Side-chain replacements in a minibinder against a DNA alkylation repair enzyme

The target is a DNA alkylation repair enzyme from Actinomycetes.

Target sequence: MSAHFGVVAAVRERLRELADSDSAEPMRAYMKSDLPFHGVRAETRRRAMREVFAAHPIEDRTTWEDTVRALWEVASHREERYAAVQLTGDRLYRRFQMPDSLGLYGDLVSAGAWWDYVDEIAARRVGPLLLDWRDSVRPVVRSWSTCGDMWLRRTAIICQIHAKERTDTRLLAEVVQPNLTHPGFFIRKAVGWALRSHAATDPDWVHAFVTEHEETLAPLARREALKHIGPPPQTAGSVAPTDAAAAGDADGSVSGASEGDYGAAPPTATRHLRPGR

Starting binder sequence: NEEFEDEIEYIIWQLLFETEGENGYAFIDDEFVKDVEEEYEDVVKDFKIEDEEIIEEGKELIKKYLKVFKKDLE

Predicted complex (target, then binder):
């Protein structure tokens, strides 16, 4: 309704100008994309789009969100969708990057349904929101961890990979535990990645988690989690409970919130987008 | 095997994602390539791949995919 068409047109024109036809098909093939590529690599796109956005300022949150959605919907090439995702995190619009935007981020994750869109949104949109608005964002992330959409599950699992010492380890355990037996490759990799990322900050926590969940943790995820810290020390008994051990208790928590957590993403925030493939 | 190919494609993305600085720029240098090759060796072990032709095909896929992110890695 209120999309900034000037931004949409400028994004599309600028990407055409930067097109590299030799790179286009290799990039498309690598991403297994239904949309063609212009062949514009990420570094070039990020710089050019920052300039386009600065030249065409958006005044309010509704227009910003509608412009993101329009960029996504009218895209003829995959980099236009990358530009839509980039707009969701542009420094000019940090004031709009707030919990009210989780519906937009969730819609892009579900519509994108591939790791190039999902991982950027998870780590660089949802993660920072979680750090700044823990109480508002945590229930949404928890609800995503058990929903039917595997890409929302992946988002919940990996959104804290950059949080380091600020990682909410109780939440981390709560989002990983329901997914320990999930057969999907991208879920098993997500679990391994999240654990390996936290192992850089707290290797003892990750060792405790791996030990506690030895029977259900997929081998792929276990090797990933332990890549830089090695296997847990062999001991005759378990060490005193940690957040990892306490998180094992989270399966008794009233995660019946998974249905309520769907409601935490406002129904209007689930506006359908064209598939990102 | 689709999972093996997915793993190969994903190794590069995950390592690029992890090496980006605060401004989101990734740099592919000799150290990055070495890290990718080490991850690939782990993948070969994880999938218990012993066929040398398959192992070499995977190495060629890695070289092909690295060019997607930076042309001057030839």
């Amino acid at each position: 309704m209120s999309a900034h068409f000037g931004v949409v047109a400028a994004v599309r024109e600028r990407l055409r100008e930067l097109a590299d036809s030799d790179s286009a098909e290799p990039m498309r093939a690598y991403m297994k994309s239904d949309l063609p590529f212009h062949g514009v690599r990420a570094e070039t796109r990020r710089r050019a789009m920052r300039e386009v956005f600065a030249a065409h300022p958006i005044e309010d949150r509704t227009t910003w969100e509608d412009t993101v959605r329009a960029l996504w919907e009218v895209a003829s090439h995959r980099e236009e969708r990358y530009a839509a995702v980039q707009l969701t995190g542009d420094r000019l619009y940090r004031r709009f990057q707030m919990p009210d935007s989780l519906g937009l981020y969730g819609d892009l994750v579900s519509a994108g349904a591939w790791w190039d869109y999902v991982d950027e949104i998870a780590a660089r949109r949802v993660g920072p929101l979680l750090l700044d608005w823990r109480d508002s964002v945590r229930p949404v992330v928890r609800s995503w961890s058990t929903c039917g959409d595997m890409w929302l599950r992946r988002t919940a699992i990996i959104c804290q990979i950059h949080a380091k010492e600020r990682t909410d380890t109780r939440l981390l355990a709560e989002v990983v535990q329901p997914n320990l037996t999930h057969p999907g490759f991208f879920i098993r990799k997500a679990v391994g990645w999240a654990l390996r990322s936290h192992a850089a900050t707290d290797p003892d926590w990750v060792h405790a988690f791996v030990t506690e969940h030895e029977e259900t943790l997929a081998p792929l995820a276990r090797r990933e989690a332990l890549k830089h810290i090695g296997p847990p020390p062999q001991t005759a008994g378990s060490v005193a409970p940690t957040d990892a051990a306490a998180a094992g208790d989270a399966d008794g928590s009233v995660s019946g919130a998974s249905e309520g957590d769907y409601g935490a993403a406002p129904p209007t925030a689930t506006r359908h987008l064209r598939p990102g493939r | 095997n689709e999972e093996f190919e997915d793993e190969i494609e994903y190794i590069i993305w995950q390592l690029l994602f992890e090496t980006e600085g605060e401004n989101g720029y990734a740099f592919i240098d000799d150290e990055f390539v070495k890290d990718v090759e080490e991850e690939y060796e782990d993948v070969v072990k994880d999938f218990k791949i012993e066929d040398e032709e398959i192992i070499e095909e995977g190495k060629e896929l890695i070289k092909k995919y690295l060019k997607v992110f930076k042309k001057d890695l030839e």

All structures and binding effects described here are computed predictions, not measurements.

Glu9Ala, in the binder's first helix, is predicted to be strongly beneficial. Alanine gives up a salt bridge to target Lys32, keeps the packing and backbone hydrogen bond with target Tyr30, and adds contact with target Trp115. This aromatic patch probably suits a small nonpolar group better than a carboxylate, which is costly to withdraw from water. The design becomes the baseline.

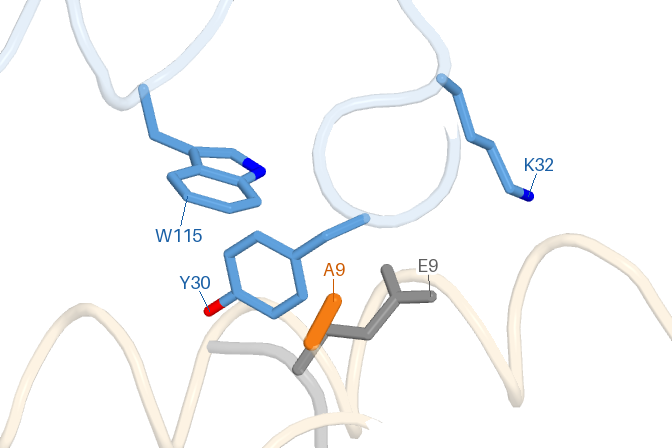
Glu9Ala, with the old side chain gray, the new one orange, and target Tyr30, Lys32 and Trp115 blue. Here and below, any dashes link polar atoms that lie close in one sampled model; a bond that most other predictions lack is treated as absent in the text.

Gly24Ile leaves predicted binding unchanged. The loop glycine's backbone hydrogen bond to target Arg46 disappears, as does binder Glu20's salt bridge to that arginine, and isoleucine only grazes target Glu43. Those links appear dispensable here, and the baseline stands.

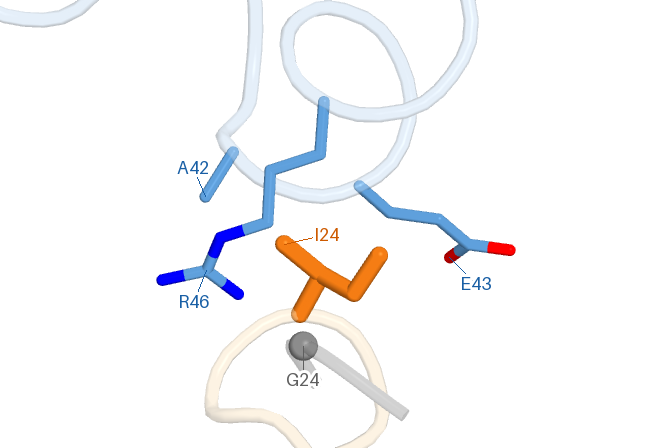
Gly24Ile near target Ala42, Glu43 and Arg46.

Ala9Gln is expected to reduce affinity. Glutamine adds a hydrogen bond to the backbone of target Tyr30, but the binder shifts and its Tyr10 loses contact with target Phe185 and Phe186. A long polar side chain seems ill suited here even without a charge.

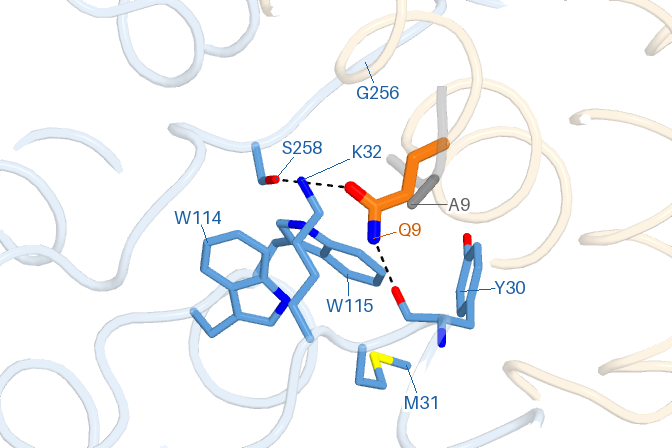
Ala9Gln among target Tyr30, Met31, Lys32, Trp114 and Trp115.

With Glu18Tyr/Gly24Tyr/Lys71Glu, the modelled interface deteriorates sharply, and the binder can no longer be placed reliably. In the baseline, Glu18 hydrogen-bonds to target Trp193 and pairs with target Arg196. Losing that carboxylate may matter, but its effect cannot be separated from the bulkier loop or the charge reversal in the third helix.

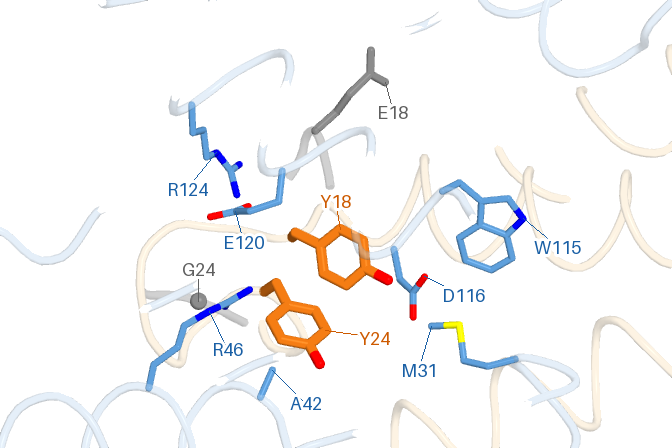
Glu18Tyr/Gly24Tyr laid onto the baseline pose, with target Arg46, Trp115, Glu120 and Arg124.

Tyr10Asn/Tyr65Trp is predicted to be neutral. Binder Tyr10 lies against target Trp115, Arg154, Phe185, Phe186 and Lys189, whereas asparagine reaches only Lys189. Tryptophan at position 65 preserves contact with target Tyr30. New contacts from binder Glu3 and Asp6 to target Phe185 may offset the loss.

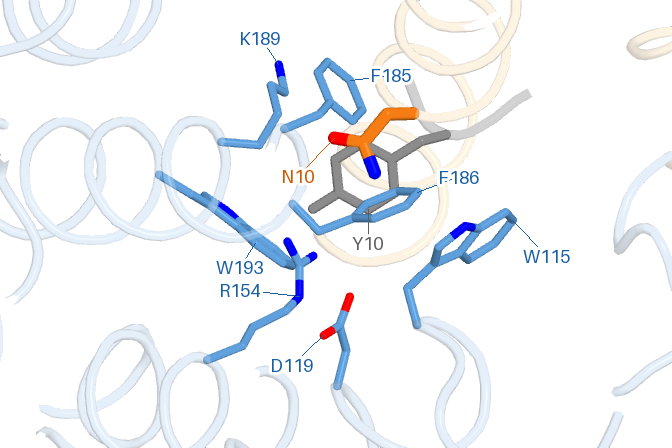
Tyr10Asn amid target Trp115, Arg154, Phe185, Phe186 and Lys189.

Ala9Phe/Ile12Tyr is computed to be highly unfavorable. Both new rings touch target Tyr30, but position 9 loses its backbone hydrogen bond to that residue, and the binder's second helix loses salt bridges to target Arg188 and Lys189. The added bulk may prevent close seating, though neither replacement is tested alone.

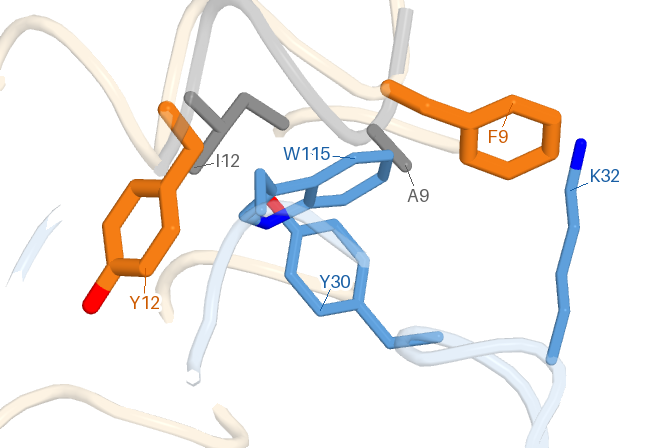
Ala9Phe/Ile12Tyr beside target Tyr30, Lys32 and Trp115.

Predicted binding is unchanged by Phe69Tyr, in the third helix. The ring stays against target Tyr30 and gains a hydrogen bond to it, while binder Ala9 loses contact with target Trp115. The new bond may do little more than replace one to water.

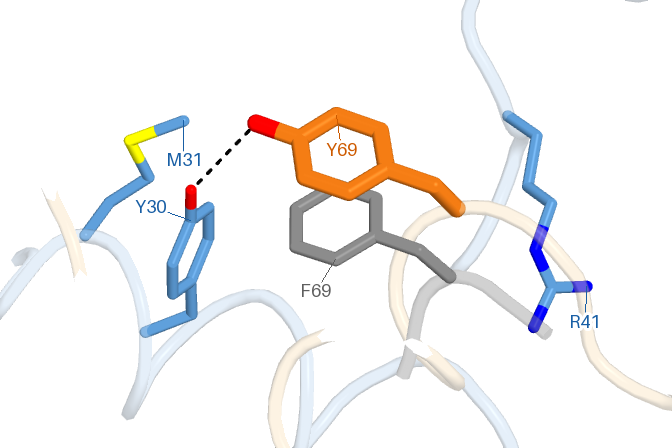
Phe69Tyr with target Tyr30, Met31 and Arg41.

Trp13Met is predicted to be deleterious. Tryptophan spans target Met31, Trp115 and Asp116 and makes a backbone hydrogen bond with target Tyr30. Methionine retains only the Trp115 contact, suggesting that a flexible chain cannot stand in for the broad indole ring.

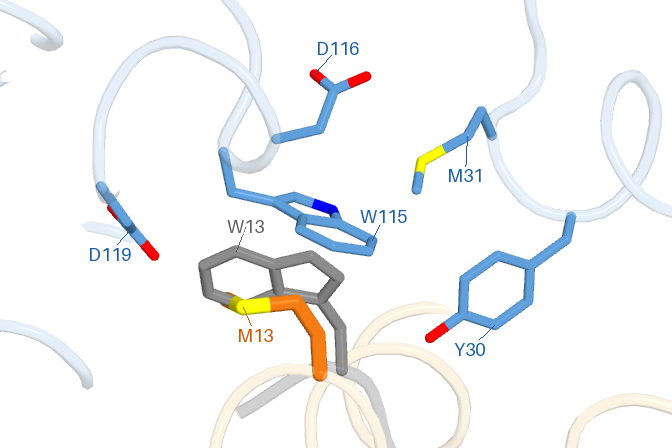
Trp13Met among target Tyr30, Met31, Trp115 and Asp116.

Glu5Asp/Tyr10Phe/Gln14Lys is computed to be neutral. Position 5 is peripheral, and phenylalanine still rests against target Arg154 without tyrosine's hydrogen bond. Lysine turns a hydrogen bond with target Glu224 into a salt bridge but approaches the positive target Arg196. Gains and losses may cancel as the binder shifts.

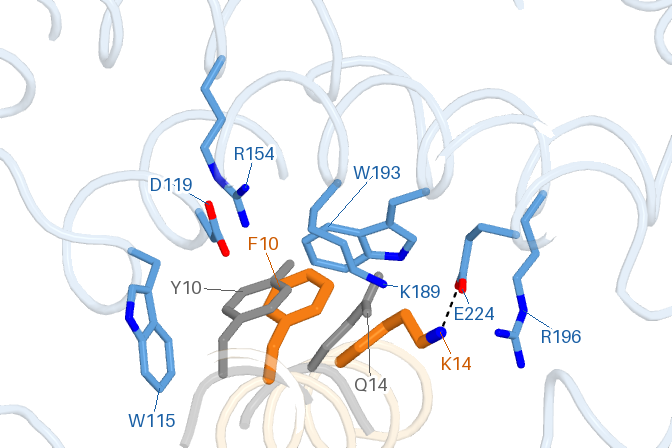
Tyr10Phe/Gln14Lys with target Arg154, Trp193, Arg196 and Glu224.

Ala9Ile/Phe17Met is expected to leave affinity about the same. Isoleucine reproduces alanine's contacts, so position 9 apparently has room for some aliphatic bulk. Methionine keeps phenylalanine's contacts with target Asp119, Arg124 and Trp193 but loses those with Glu120 and Ala123.

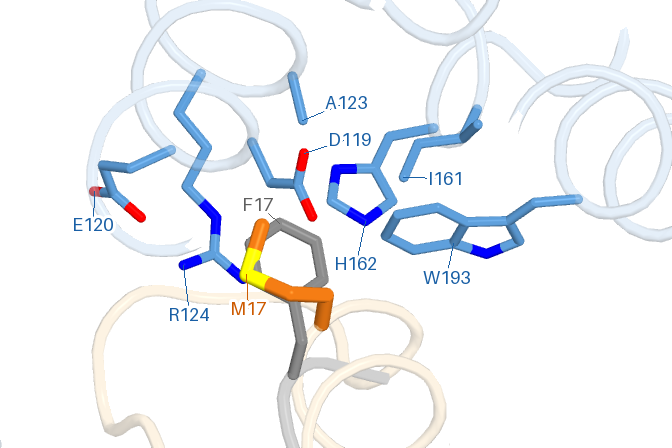
Phe17Met amid target Asp119, Glu120, Ala123, Arg124 and Trp193.

With Ile11Val/Glu20Lys/Lys71Thr, predicted binding is reduced. None of the new residues holds a steady target contact. Binder Ile11 and Lys71 are already marginal, whereas Glu20 pairs with target Arg46. Since Gly24Ile loses that bridge without penalty, the added positive charge is a more plausible cause than the missing bridge, although no replacement is isolated.

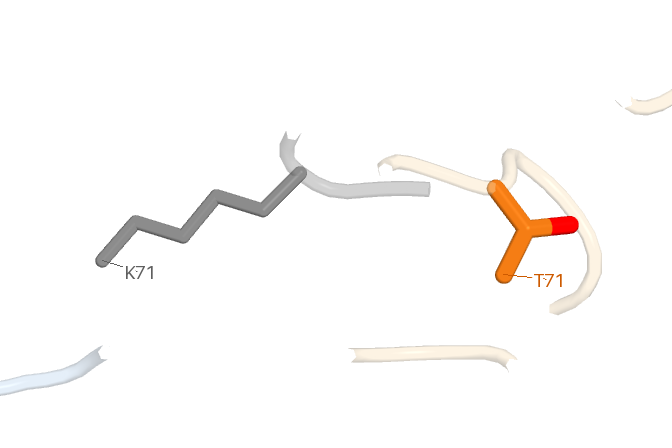
Lys71Thr, with the old binder laid onto the new pose and no target residue near enough to draw.

The modelled interface improves with Glu7Ala/Phe69Met. Position 7 still touches target Phe185, and position 69 still touches target Tyr30, so the direct contacts do not explain the gain. Nearby, binder Glu3 gains a hydrogen bond to the backbone of target Phe185 and binder Asp6 meets target Phe186, perhaps reflecting better seating of the first helix. This design, retaining Ala9, becomes the baseline.

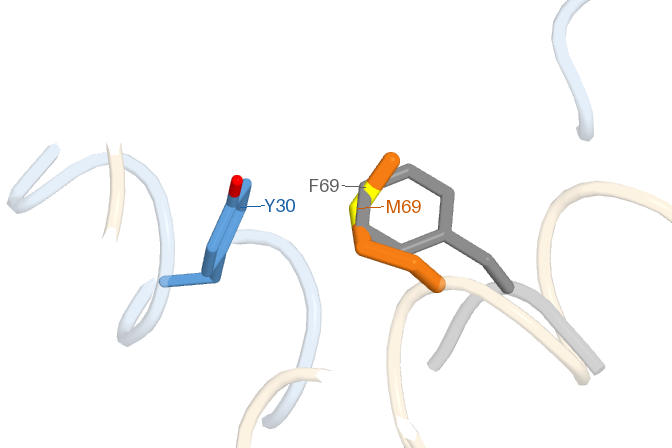
Phe69Met beside target Tyr30.

Asp6Leu/Ala9Pro/Gly21Ser is expected to enhance affinity. Leucine exchanges a salt bridge with target Lys32 for packing and stays against target Trp114 and Phe186. Proline, though often disruptive in helices, keeps the backbone hydrogen bond to target Tyr30 and adds contact with Lys32 and Trp115. Serine hydrogen-bonds to target Arg124 and His162, where glycine has no steady partner. Any of these may contribute, and all three enter the baseline.

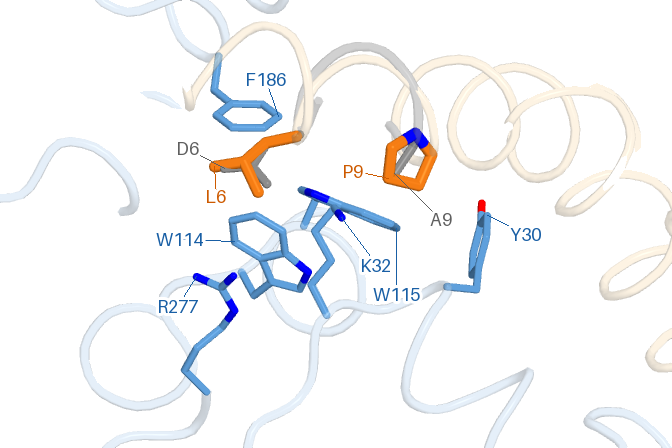
Asp6Leu/Ala9Pro among target Tyr30, Lys32, Trp114, Trp115 and Phe186.

Leu6Gln is predicted to be neutral. Glutamine loses contact with target Lys32 but still lies against Trp114 and Phe186, suggesting that this position need not be strictly hydrophobic. Leucine is retained.

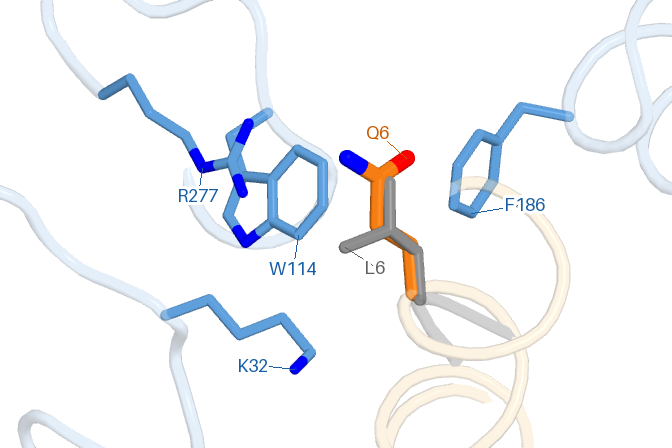
Leu6Gln near target Lys32, Trp114 and Phe186.

Lys45Glu, in the second helix, leaves predicted binding unchanged. A like-charge contact with target Arg223 becomes a salt bridge, but lysine's packing against that arginine is lost. These effects may balance, and the baseline stands.

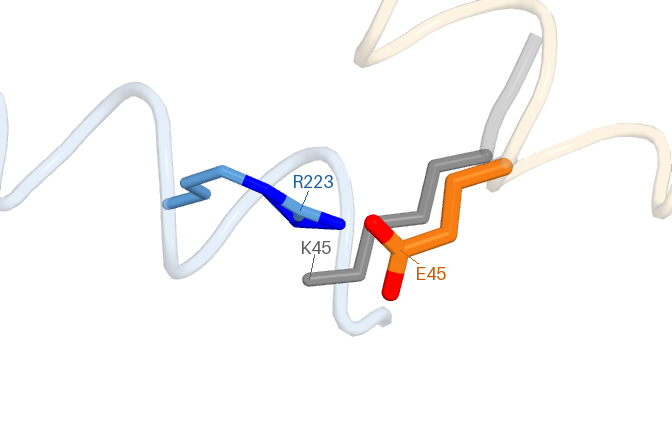
Lys45Glu beside target Arg223.

The best design overall carries Asp6Leu/Glu7Ala/Glu9Pro/Gly21Ser/Phe69Met relative to the start. Its predicted binding is greatly improved, and its interface is modelled with confidence.

Final binder sequence: NEEFELAIPYIIWQLLFETESENGYAFIDDEFVKDVEEEYEDVVKDFKIEDEEIIEEGKELIKKYLKVMKKDLE

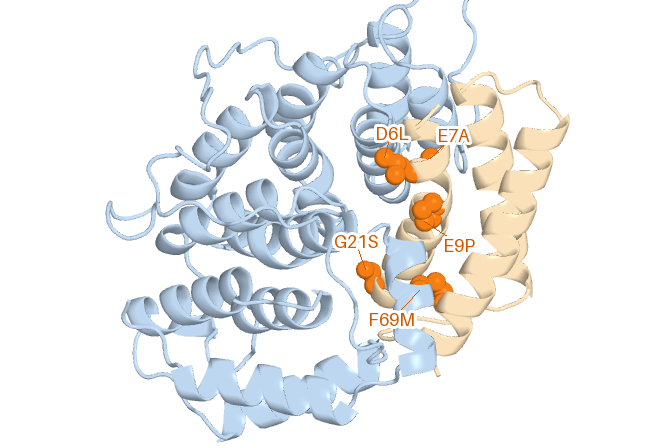
The final complex, with the target pale blue, the binder pale orange, and side chains that differ from the start as orange spheres.

The predictions favor a binder whose first helix carries most of the interface. Position 9, against target Tyr30 and Trp115, does best with a compact nonpolar residue: alanine, or proline alongside Leu6 and Ser21. Position 13 favors tryptophan over methionine. Binder Tyr10 and Phe17 make broad contacts but tolerate substitution in the combinations examined. Further along, binder Glu18, Glu20 and Ser21 offer acidic or hydrogen-bonding groups to target Arg196, Arg46, Arg124 and His162. Binder Ala7 and Met69, favored as a pair, present nonpolar surfaces to target Phe185 and Tyr30.

The predictions disfavor long polar side chains at position 9. On the less certain evidence of combined replacements, they also disfavor aromatic rings at both 9 and 12, and trading the acids at 18 and 20 for tyrosine and lysine. An extra hydrogen bond at position 69 or salt bridge at position 45 brings no predicted gain by itself.